# Fitting a nanobody to an alphaproteobacterial inner membrane protein

The surface our nanobody covers on this inner membrane protein from Alphaproteobacteria is a short loop and the helices around it. A leucine sits in the loop, with acidic side chains and arginines nearby.

Target sequence: MSASTKQDYKMSFSTGGLFHNESLEVARLHLDGEPWEDTILRAMEEGATSLPKSASNRRSLREISNRLLTLTSEERAFLLDEADRSEQQALLWIATCRAYRFIREFAVEVVRDRYLGYQLELPLESFDILLDAKAEWDDGLANLNQSTRLKLRQIMFRIMREAGIVSEDHRIQTAVISTRVRHMIEANNPGELAIFPSVPVEGA

Starting nanobody: QLQLVESGGGLVQAGGSLRLSCTASGSVSVMGWFRQGPGKEREFVAVIEWSSGNTYYVDSVKGRFTISRDNAKNTLYLQMNSLKSEDTAVYYCAAKGAGGYHGTYWGKGTRVTVSS

The two are predicted to dock like this:
């Protein structure tokens, strides 16, 4: 491949999953406007969160912060103060798709497309097919080694399971998005809900 | 509804000192100071974790500013020493509540002017 190199995809989601409880802990610690690096450093201090040490390491907290920073202050406040567990899952899936273009494109171009075509099984190979297609235009993806590819695939499917996008046996699920979440997201980001395979959107 | 009341701003000569206070109306988990200089965006200054006492500062104030708290008075402080003209700003108190208030709450701000 002699095409010029572009770094269009960040693929740093190689650890953990959706980080549901951890994200709530970090969000509670974060003052709006505070640099996220300072939030990470505070969250690492003993006694700063109720998280075990294995979940409060710098790599995990960086990942959580990368996702949380994509939410507005209003969205983070809703996540903490108003959202039920299902709504929290939905917001964290939204944050993940905002943070990672590859995951967002997979959700729309593969998962949603299969759902609308009544192909409810989501084979692991669908990850590799999309990755290879995108790698033709992105050197960062093309340069991923096999062990990294496998880890990214494992983690992305874990994220989708924990967010209720797929079942434990990898069947695409009908998502139910509350009216509150729908209104909040559509006000500023029309079409973004296409990352939920069952949610009707215009021009997805 | 968490309310934050700041005090202690004023006019001070370069090299001088000033102490800001902020009293919270309810339980807090984290509090901090931000500032907005003329024509600038609001920027982070310092933060303290309420239970642990852990603190963090922006580099430009390290060694000159000290954030602290008084649990009995539910009050946050910012001791500002060796003030410079670039410290001129409106200083805002910010907090996250404990219990049921997890959004960030802001005070109205207190003006600090450092004259040369």
């Amino acid at each position: 491949m002699s095409a010029s190199t572009k770094q269009d995809y960040k693929m740093s989601f190689s650890t953990g999953g959706l980080f549901h409880n951890e994200s709530l802990e970090v969000a509670r610690l974060h003052l709006d406007g505070e640099p996220w690096e300072d939030t990470i450093l505070r969250a690492m201090e003993e006694g700063a969160t109720s998280l075990p040490k294995s979940a409060s390491n710098r790599r995990s907290l960086r990942e959580i912060s990368n996702r949380l920073l994509t939410l507005t202050s209003e969205e983070r406040a809703f996540l903490l103060d108003e959202a039920d567990r299902s709504e929290q899952q939905a917001l964290l899936w939204i944050a993940t798709c905002r943070a990672y273009r590859f995951i967002r494109e997979f959700a729309v171009e593969v998962v949603r497309d299969r759902y609308l075509g009544y192909q409810l099984e989501l084979p692991l190979e669908s990850f590799d097919i999309l990755l290879d297609a995108k790698a033709e235009w992105d050197d960062g993806l093309a340069n991923l080694n096999q062990s990294t590819r496998l880890k990214l695939r494992q983690i992305m499917f874990r994220i989708m399971r924990e967010a209720g996008i797929v079942s434990e046996d990898h069947r695409i699920q009908t998502a139910v998005i509350s009216t509150r979440v729908r209104h909040m997201i559509e006000a500023n980001n029309p079409g973004e809900l296409a990352i939920f395979p069952s949610v009707p959107v215009e021009g997805a | 509804q968490l309310q934050l009341v700041e005090s202690g701003g004023g006019l001070v000569q370069a090299g001088g000192s000033l102490r800001l206070s902020c009293t919270a109306s309810g339980s807090v988990s984290v509090m901090g100071w931000f500032r907005q200089g003329p024509g600038k965006e609001r920027e982070f200054v310092a933060v303290i974790e309420w239970s642990s006492g852990n603190t963090y500062y922006v580099d430009s104030v390290k060694g000159r500013f000290t954030i602290s708290r008084d649990n009995a008075k539910n009050t946050l402080y910012l001791q500002m020493n060796s003030l410079k003209s670039e410290d001129t700003a409106v200083y805002y108190c910010a907090a996250k509540g404990a219990g049921g208030y997890h959004g960030t709450y802001w005070g109205k701000g207190t003006r600090v002017t450092v004259s040369s």

All structures and outcomes here are computed, with each change's effect inferred from a modelled interface rather than measured. Numbering is sequential along each chain, not by antibody convention.

At the start, binder Val30, Phe34, Val47 and Lys96 surround target Leu31. On one side, binder Glu49 and Tyr56 meet the helix carrying target Arg42. On the other, the binder's CDR3 loop hydrogen-bonds to target Asp32 and Asp81.

## Trial 1

For binding, is G103K+T104Y an improvement or a regression over the starting design?

Prediction: A large regression.

Binder Gly103 hydrogen-bonds through its backbone to target Asp81, while Thr104 bonds to both backbone and side chain of target Asp32. With both enlarged, the nanobody cannot be placed reliably. Crowding is plausible, but either swap could be responsible.

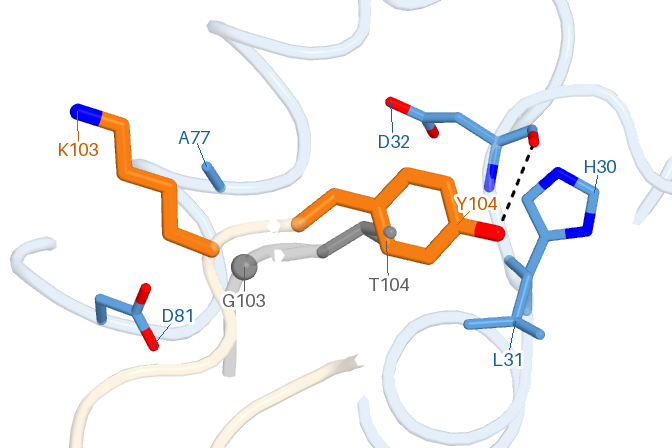
G103K+T104Y near target Asp32 and Asp81, with old side chains gray, new ones orange and target residues blue. Each close-up shows one of several predicted models, with close polar atoms joined by dashes; the text counts only contacts that most of the models share.

## Trial 2

Is the effect of Y101Q+H102Y on affinity enhancing, neutral or detrimental?

Prediction: Enhancing, and both swaps are carried forward.

Binder position 101 only grazes target Asp81, before and after. At 102, tyrosine gives up histidine's side-chain hydrogen bond to Asp81 but keeps the backbone one, and now rests against target Arg28 as well as Leu80. The larger ring may suit these side chains' nonpolar surfaces, though neither swap is tested alone.

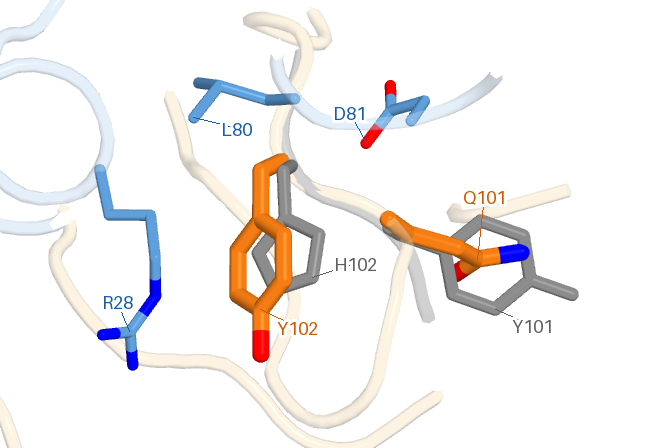
Y101Q+H102Y beside target Arg28, Leu80 and Asp81.

## Trial 3

Does binding drop with Y102F+G103L?

Prediction: Yes, it drops steeply.

In the best design so far, both positions make backbone hydrogen bonds to target Asp81. The variant removes a hydroxyl at 102, adds a branched side chain at 103, and yields no dependable complex. Bulk at 103 may hold that backbone away from the target.

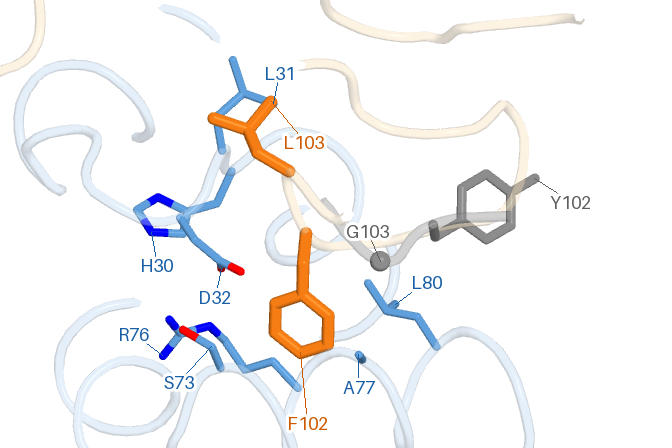
Y102F+G103L laid onto the earlier pose, near target Leu31, Ala77 and Leu80.

## Trial 4

Could V47H+G103F weaken the interaction?

Prediction: Yes, it likely weakens it greatly.

Binder Val47 lies against target Leu31 and Arg42. Histidine brings a larger, more polar group there, while phenylalanine again loads position 103. Either could disrupt the fit, but the modelled placement is too uncertain to reveal new contacts.

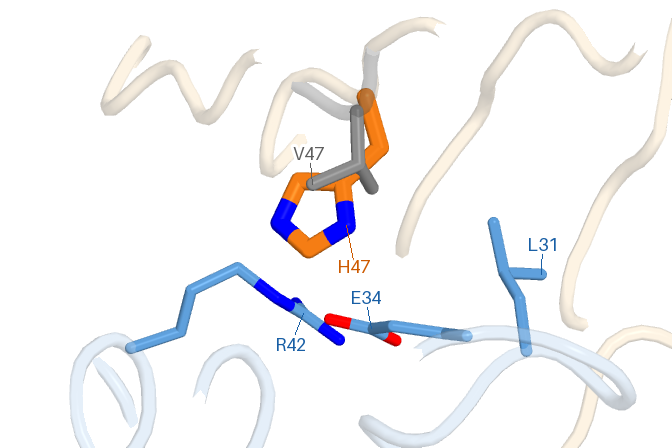
V47H laid onto the earlier pose, with target Leu31, Glu34 and Arg42.

## Trial 5

What does G100I+T104H do to complex formation?

Prediction: Complex formation is strongly disfavoured.

Binder Gly100 only brushes target Asp81, whereas Thr104 holds target Asp32. No convincing arrangement emerges after the swaps. Isoleucine might restrict a bend that glycine allows, or histidine might disturb threonine's hydrogen bonds.

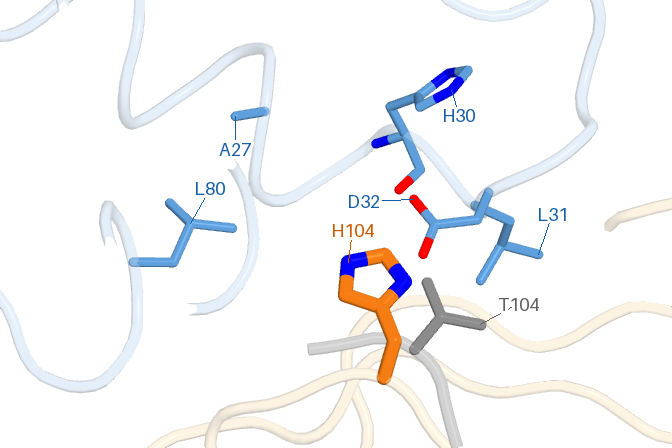
T104H laid onto the earlier pose, near target His30, Leu31 and Asp32.

## Trial 6

Does A94V+A95M leave binding unchanged?

Prediction: No, binding goes down.

Both binder positions remain at the fringe of target Leu31 despite their added bulk. Elsewhere, binder Phe44 reaches target Asp38 and Gln101 gains a backbone bond to target Asp81, while Glu49 stops packing against target Arg42. These mixed changes do not clearly explain the decline.

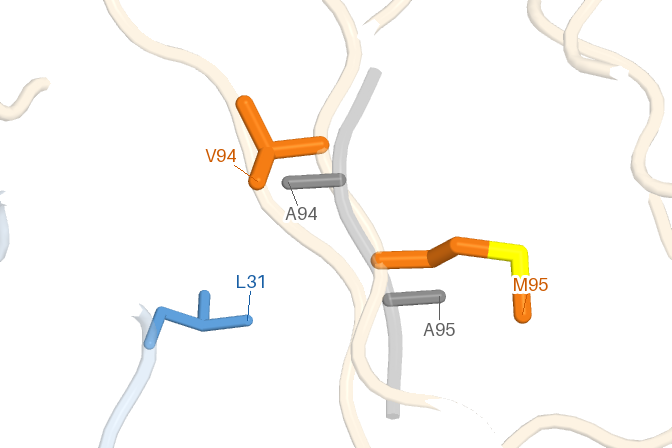
A94V+A95M beside target Leu31.

## Trial 7

Is S29W+T104H an improvement or a regression in binding over the best design so far?

Prediction: A regression.

Binder Trp29 leans on target Arg28, which serine scarcely reaches. His104 touches target Leu31 and Asp32 and keeps the bond to Asp32's backbone, but loses the one to its side chain. Binder Tyr102 also leaves Arg28, and Gly103 loses its bond to target Asp81. The new packing apparently fails to repay these losses.

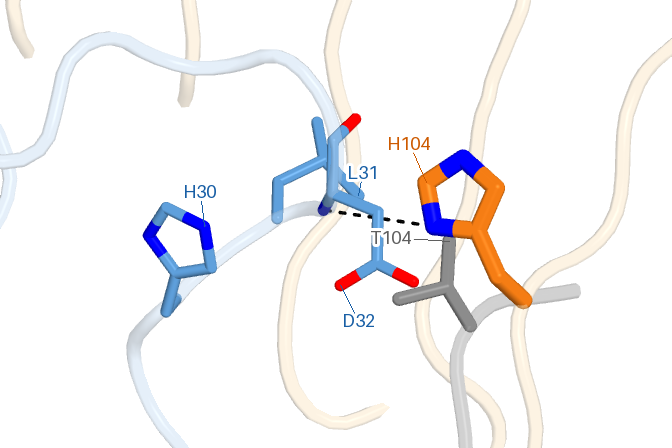
T104H with target His30, Leu31 and Asp32.

## Trial 8

How would you classify G32D+N54R for affinity: enhancing, neutral or detrimental?

Prediction: Severely detrimental.

Binder Gly32 and Asn54 make only glancing contact with target Leu31 and Glu45, respectively. The new binder Asp32 sits near the target's own Asp32, and binder Arg54 meets target Arg42. The nanobody shifts, and its Phe34 loses target Leu31 and Gly33. Repulsion between like charges is a likely cause.

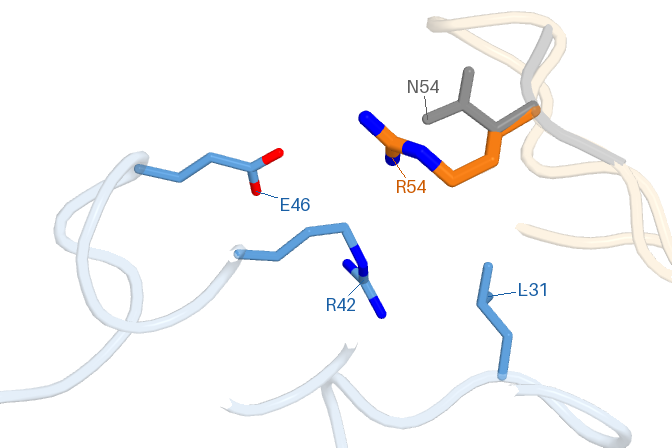
N54R near target Leu31, Arg42 and Glu46, with the old binder laid onto the new pose.

## Trial 9

Consider V30L+E49M: does binding drop?

Prediction: No, it climbs, and both swaps are kept.

Binder Leu30 retains valine's contact with target Leu31 and extends to Leu29. Met49 trades glutamate's salt bridge with target Arg42 for packing against Glu46, which now also takes hydrogen bonds from binder Ser52 and Asn54. Longer hydrophobic reach may help, as may removing a negative charge near target Glu46.

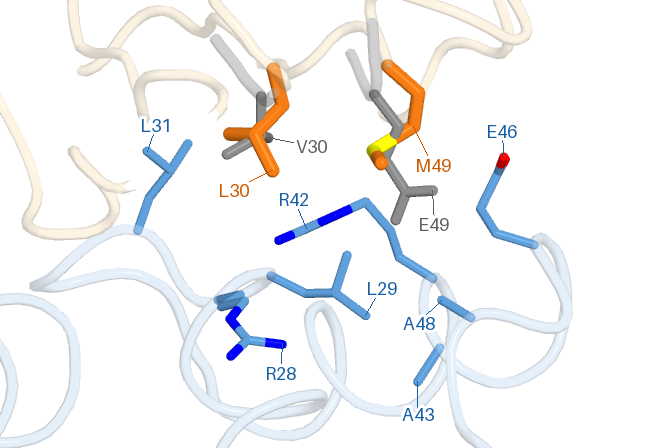
V30L+E49M among target Leu29, Leu31, Arg42 and Glu46.

## Trial 10

Could Y56E+G103I weaken the interaction?

Prediction: Yes, probably by a wide margin.

Binder Tyr56 lies across target Leu41, Arg42 and Glu45 and hydrogen-bonds to Glu46. Glutamate would replace that ring with a negative charge beside two acids, while isoleucine puts bulk at 103 again. Both are suspects, and no trustworthy pose emerges.

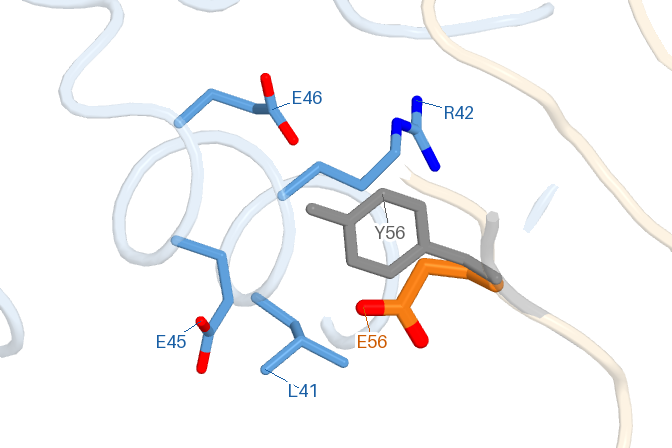
Y56E laid onto the earlier pose, with target Leu41, Arg42, Glu45 and Glu46.

## Trial 11

What should S29N+G103A do to complex formation?

Prediction: Leave it about the same, so the pair is not adopted.

Neither serine nor asparagine at binder position 29 makes a lasting contact. Ala103 preserves the backbone bond to target Asp81 and sets its methyl against target Ala77, while binder Leu30 loses target Leu29. There appears to be room at 103 for a very small side chain.

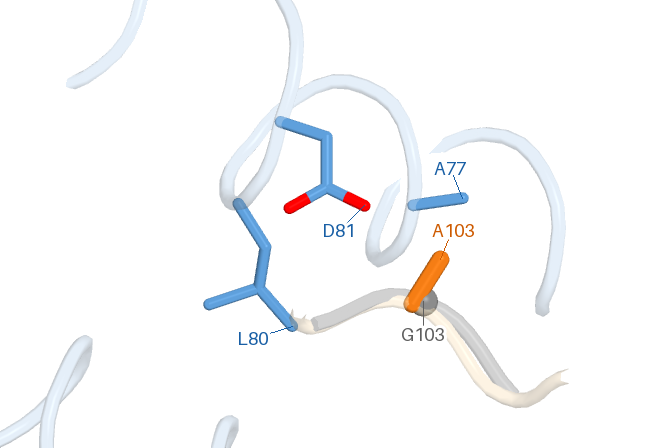
G103A beside target Ala77, Leu80 and Asp81.

## Trial 12

Does A94M+Y102Q leave binding unchanged?

Prediction: No, binding goes down sharply.

Binder Met94, like alanine, hardly reaches target Leu31. Gln102 loses tyrosine's hold on target Arg28, Leu80 and Asp81. The nanobody moves, and its Leu30 comes off target Leu29 and Leu31. This suggests that the ring at 102 is an anchor, although bulk at 94 may contribute.

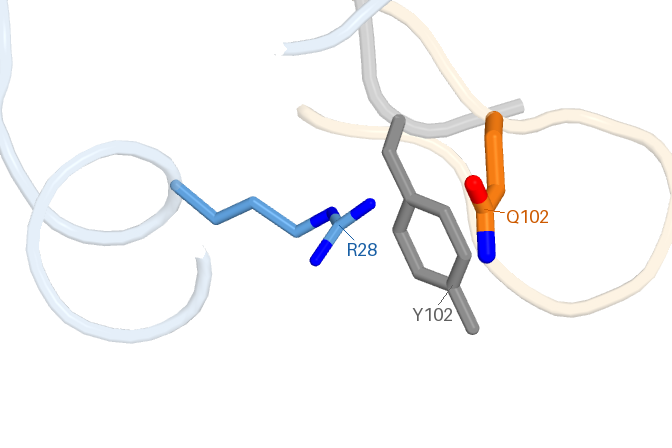
Y102Q near target Arg28, with the old binder laid onto the new pose.

## Trial 13

Is Y56K+T104N an improvement or a regression in binding?

Prediction: Neither; it performs on par, and the best design so far stands.

Binder Lys56 keeps tyrosine's contact with target Leu41 and gives up Arg42 and Glu46, but touches Asp38 and forms a salt bridge with Glu45. Asn104 retains threonine's contacts with target Asp32 and adds a bond to its side chain. These look like alternative ways to satisfy an acidic surface.

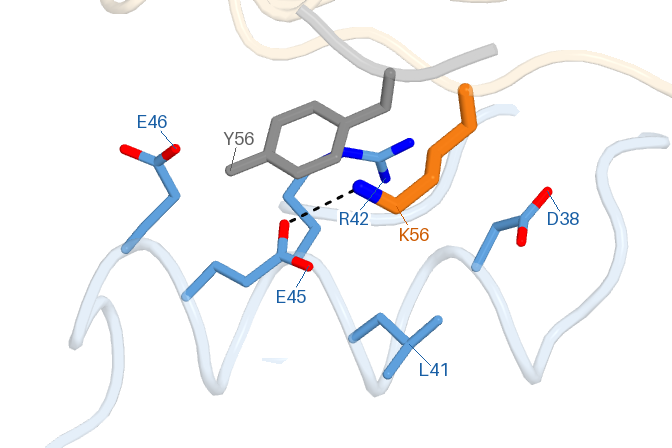
Y56K among target Asp38, Leu41, Arg42, Glu45 and Glu46.

## Trial 14

Is G32R+S52D enhancing, neutral or detrimental for affinity?

Prediction: Highly detrimental.

Binder Gly32 sits at the edge of target Leu31, where arginine may not fit. Ser52 hydrogen-bonds to target Glu46, which aspartate would tend to repel. The variant has no reliable placement, so both explanations remain inferences.

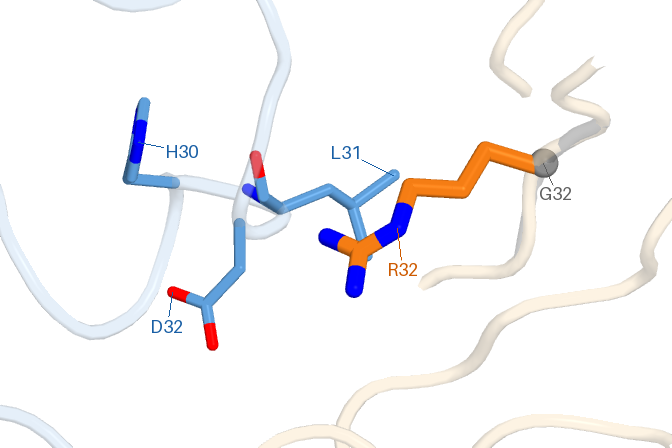
G32R laid onto the earlier pose, near target His30, Leu31 and Asp32.

## Trial 15

Does binding drop with G99R+G103A?

Prediction: No, it climbs, and both swaps are kept.

Binder Ala103 again adds contact with target Ala77 while holding Asp81, and binder Gln101 gains a backbone bond to Asp81. Arg99, like glycine, makes no persistent contact. Since G103A gives no clear gain alongside S29N, arginine may help through loop shape or attraction to the acidic surface, but the contacts do not settle this.

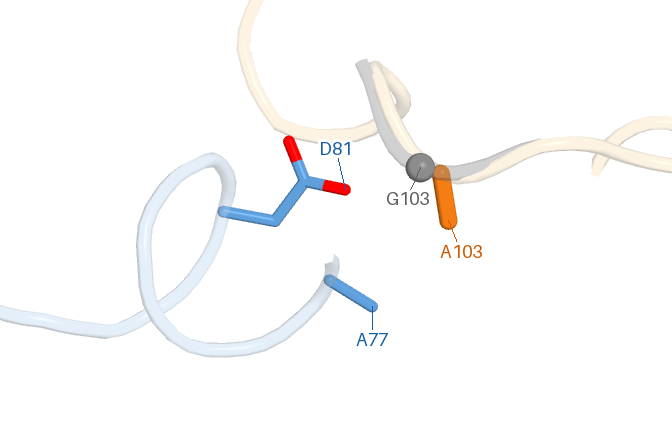
G103A beside target Ala77 and Asp81.

## What does this target want from a binder?

The best design overall carries V30L+E49M+G99R+Y101Q+H102Y+G103A and is predicted to bind far better than the start, with a confidently modelled interface.

Final sequence: QLQLVESGGGLVQAGGSLRLSCTASGSVSLMGWFRQGPGKEREFVAVIMWSSGNTYYVDSVKGRFTISRDNAKNTLYLQMNSLKSEDTAVYYCAAKGARGQYATYWGKGTRVTVSS

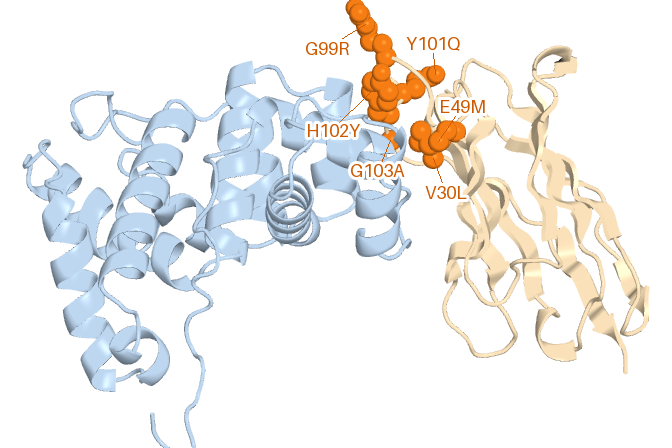
The final complex, with the target pale blue, the binder pale orange and side chains that differ from the start as orange spheres.

The predictions favour hydrophobic cover for target Leu31 from binder Leu30, Phe34 and Val47, with Phe44 further along the loop and Lys96 bonding to the target backbone. Around target Glu45 and Glu46, they favour uncharged Met49, hydrogen-bonding Ser52 and Asn54, and tyrosine at 56, where lysine also serves when paired with Asn104.

In CDR3, they favour tyrosine at 102 against target Arg28 and Leu80, alanine or glycine at 103 with its backbone reaching target Asp81, and a compact polar residue at 104 for target Asp32.

Since every swap comes paired, the cautions are inferences too. The predictions argue against bulk at binder positions 94, 95 and 103, large rings at 104, losing the ring at 102, charged replacements for binder Gly32, and like charges facing target Arg42, Glu45 or Glu46.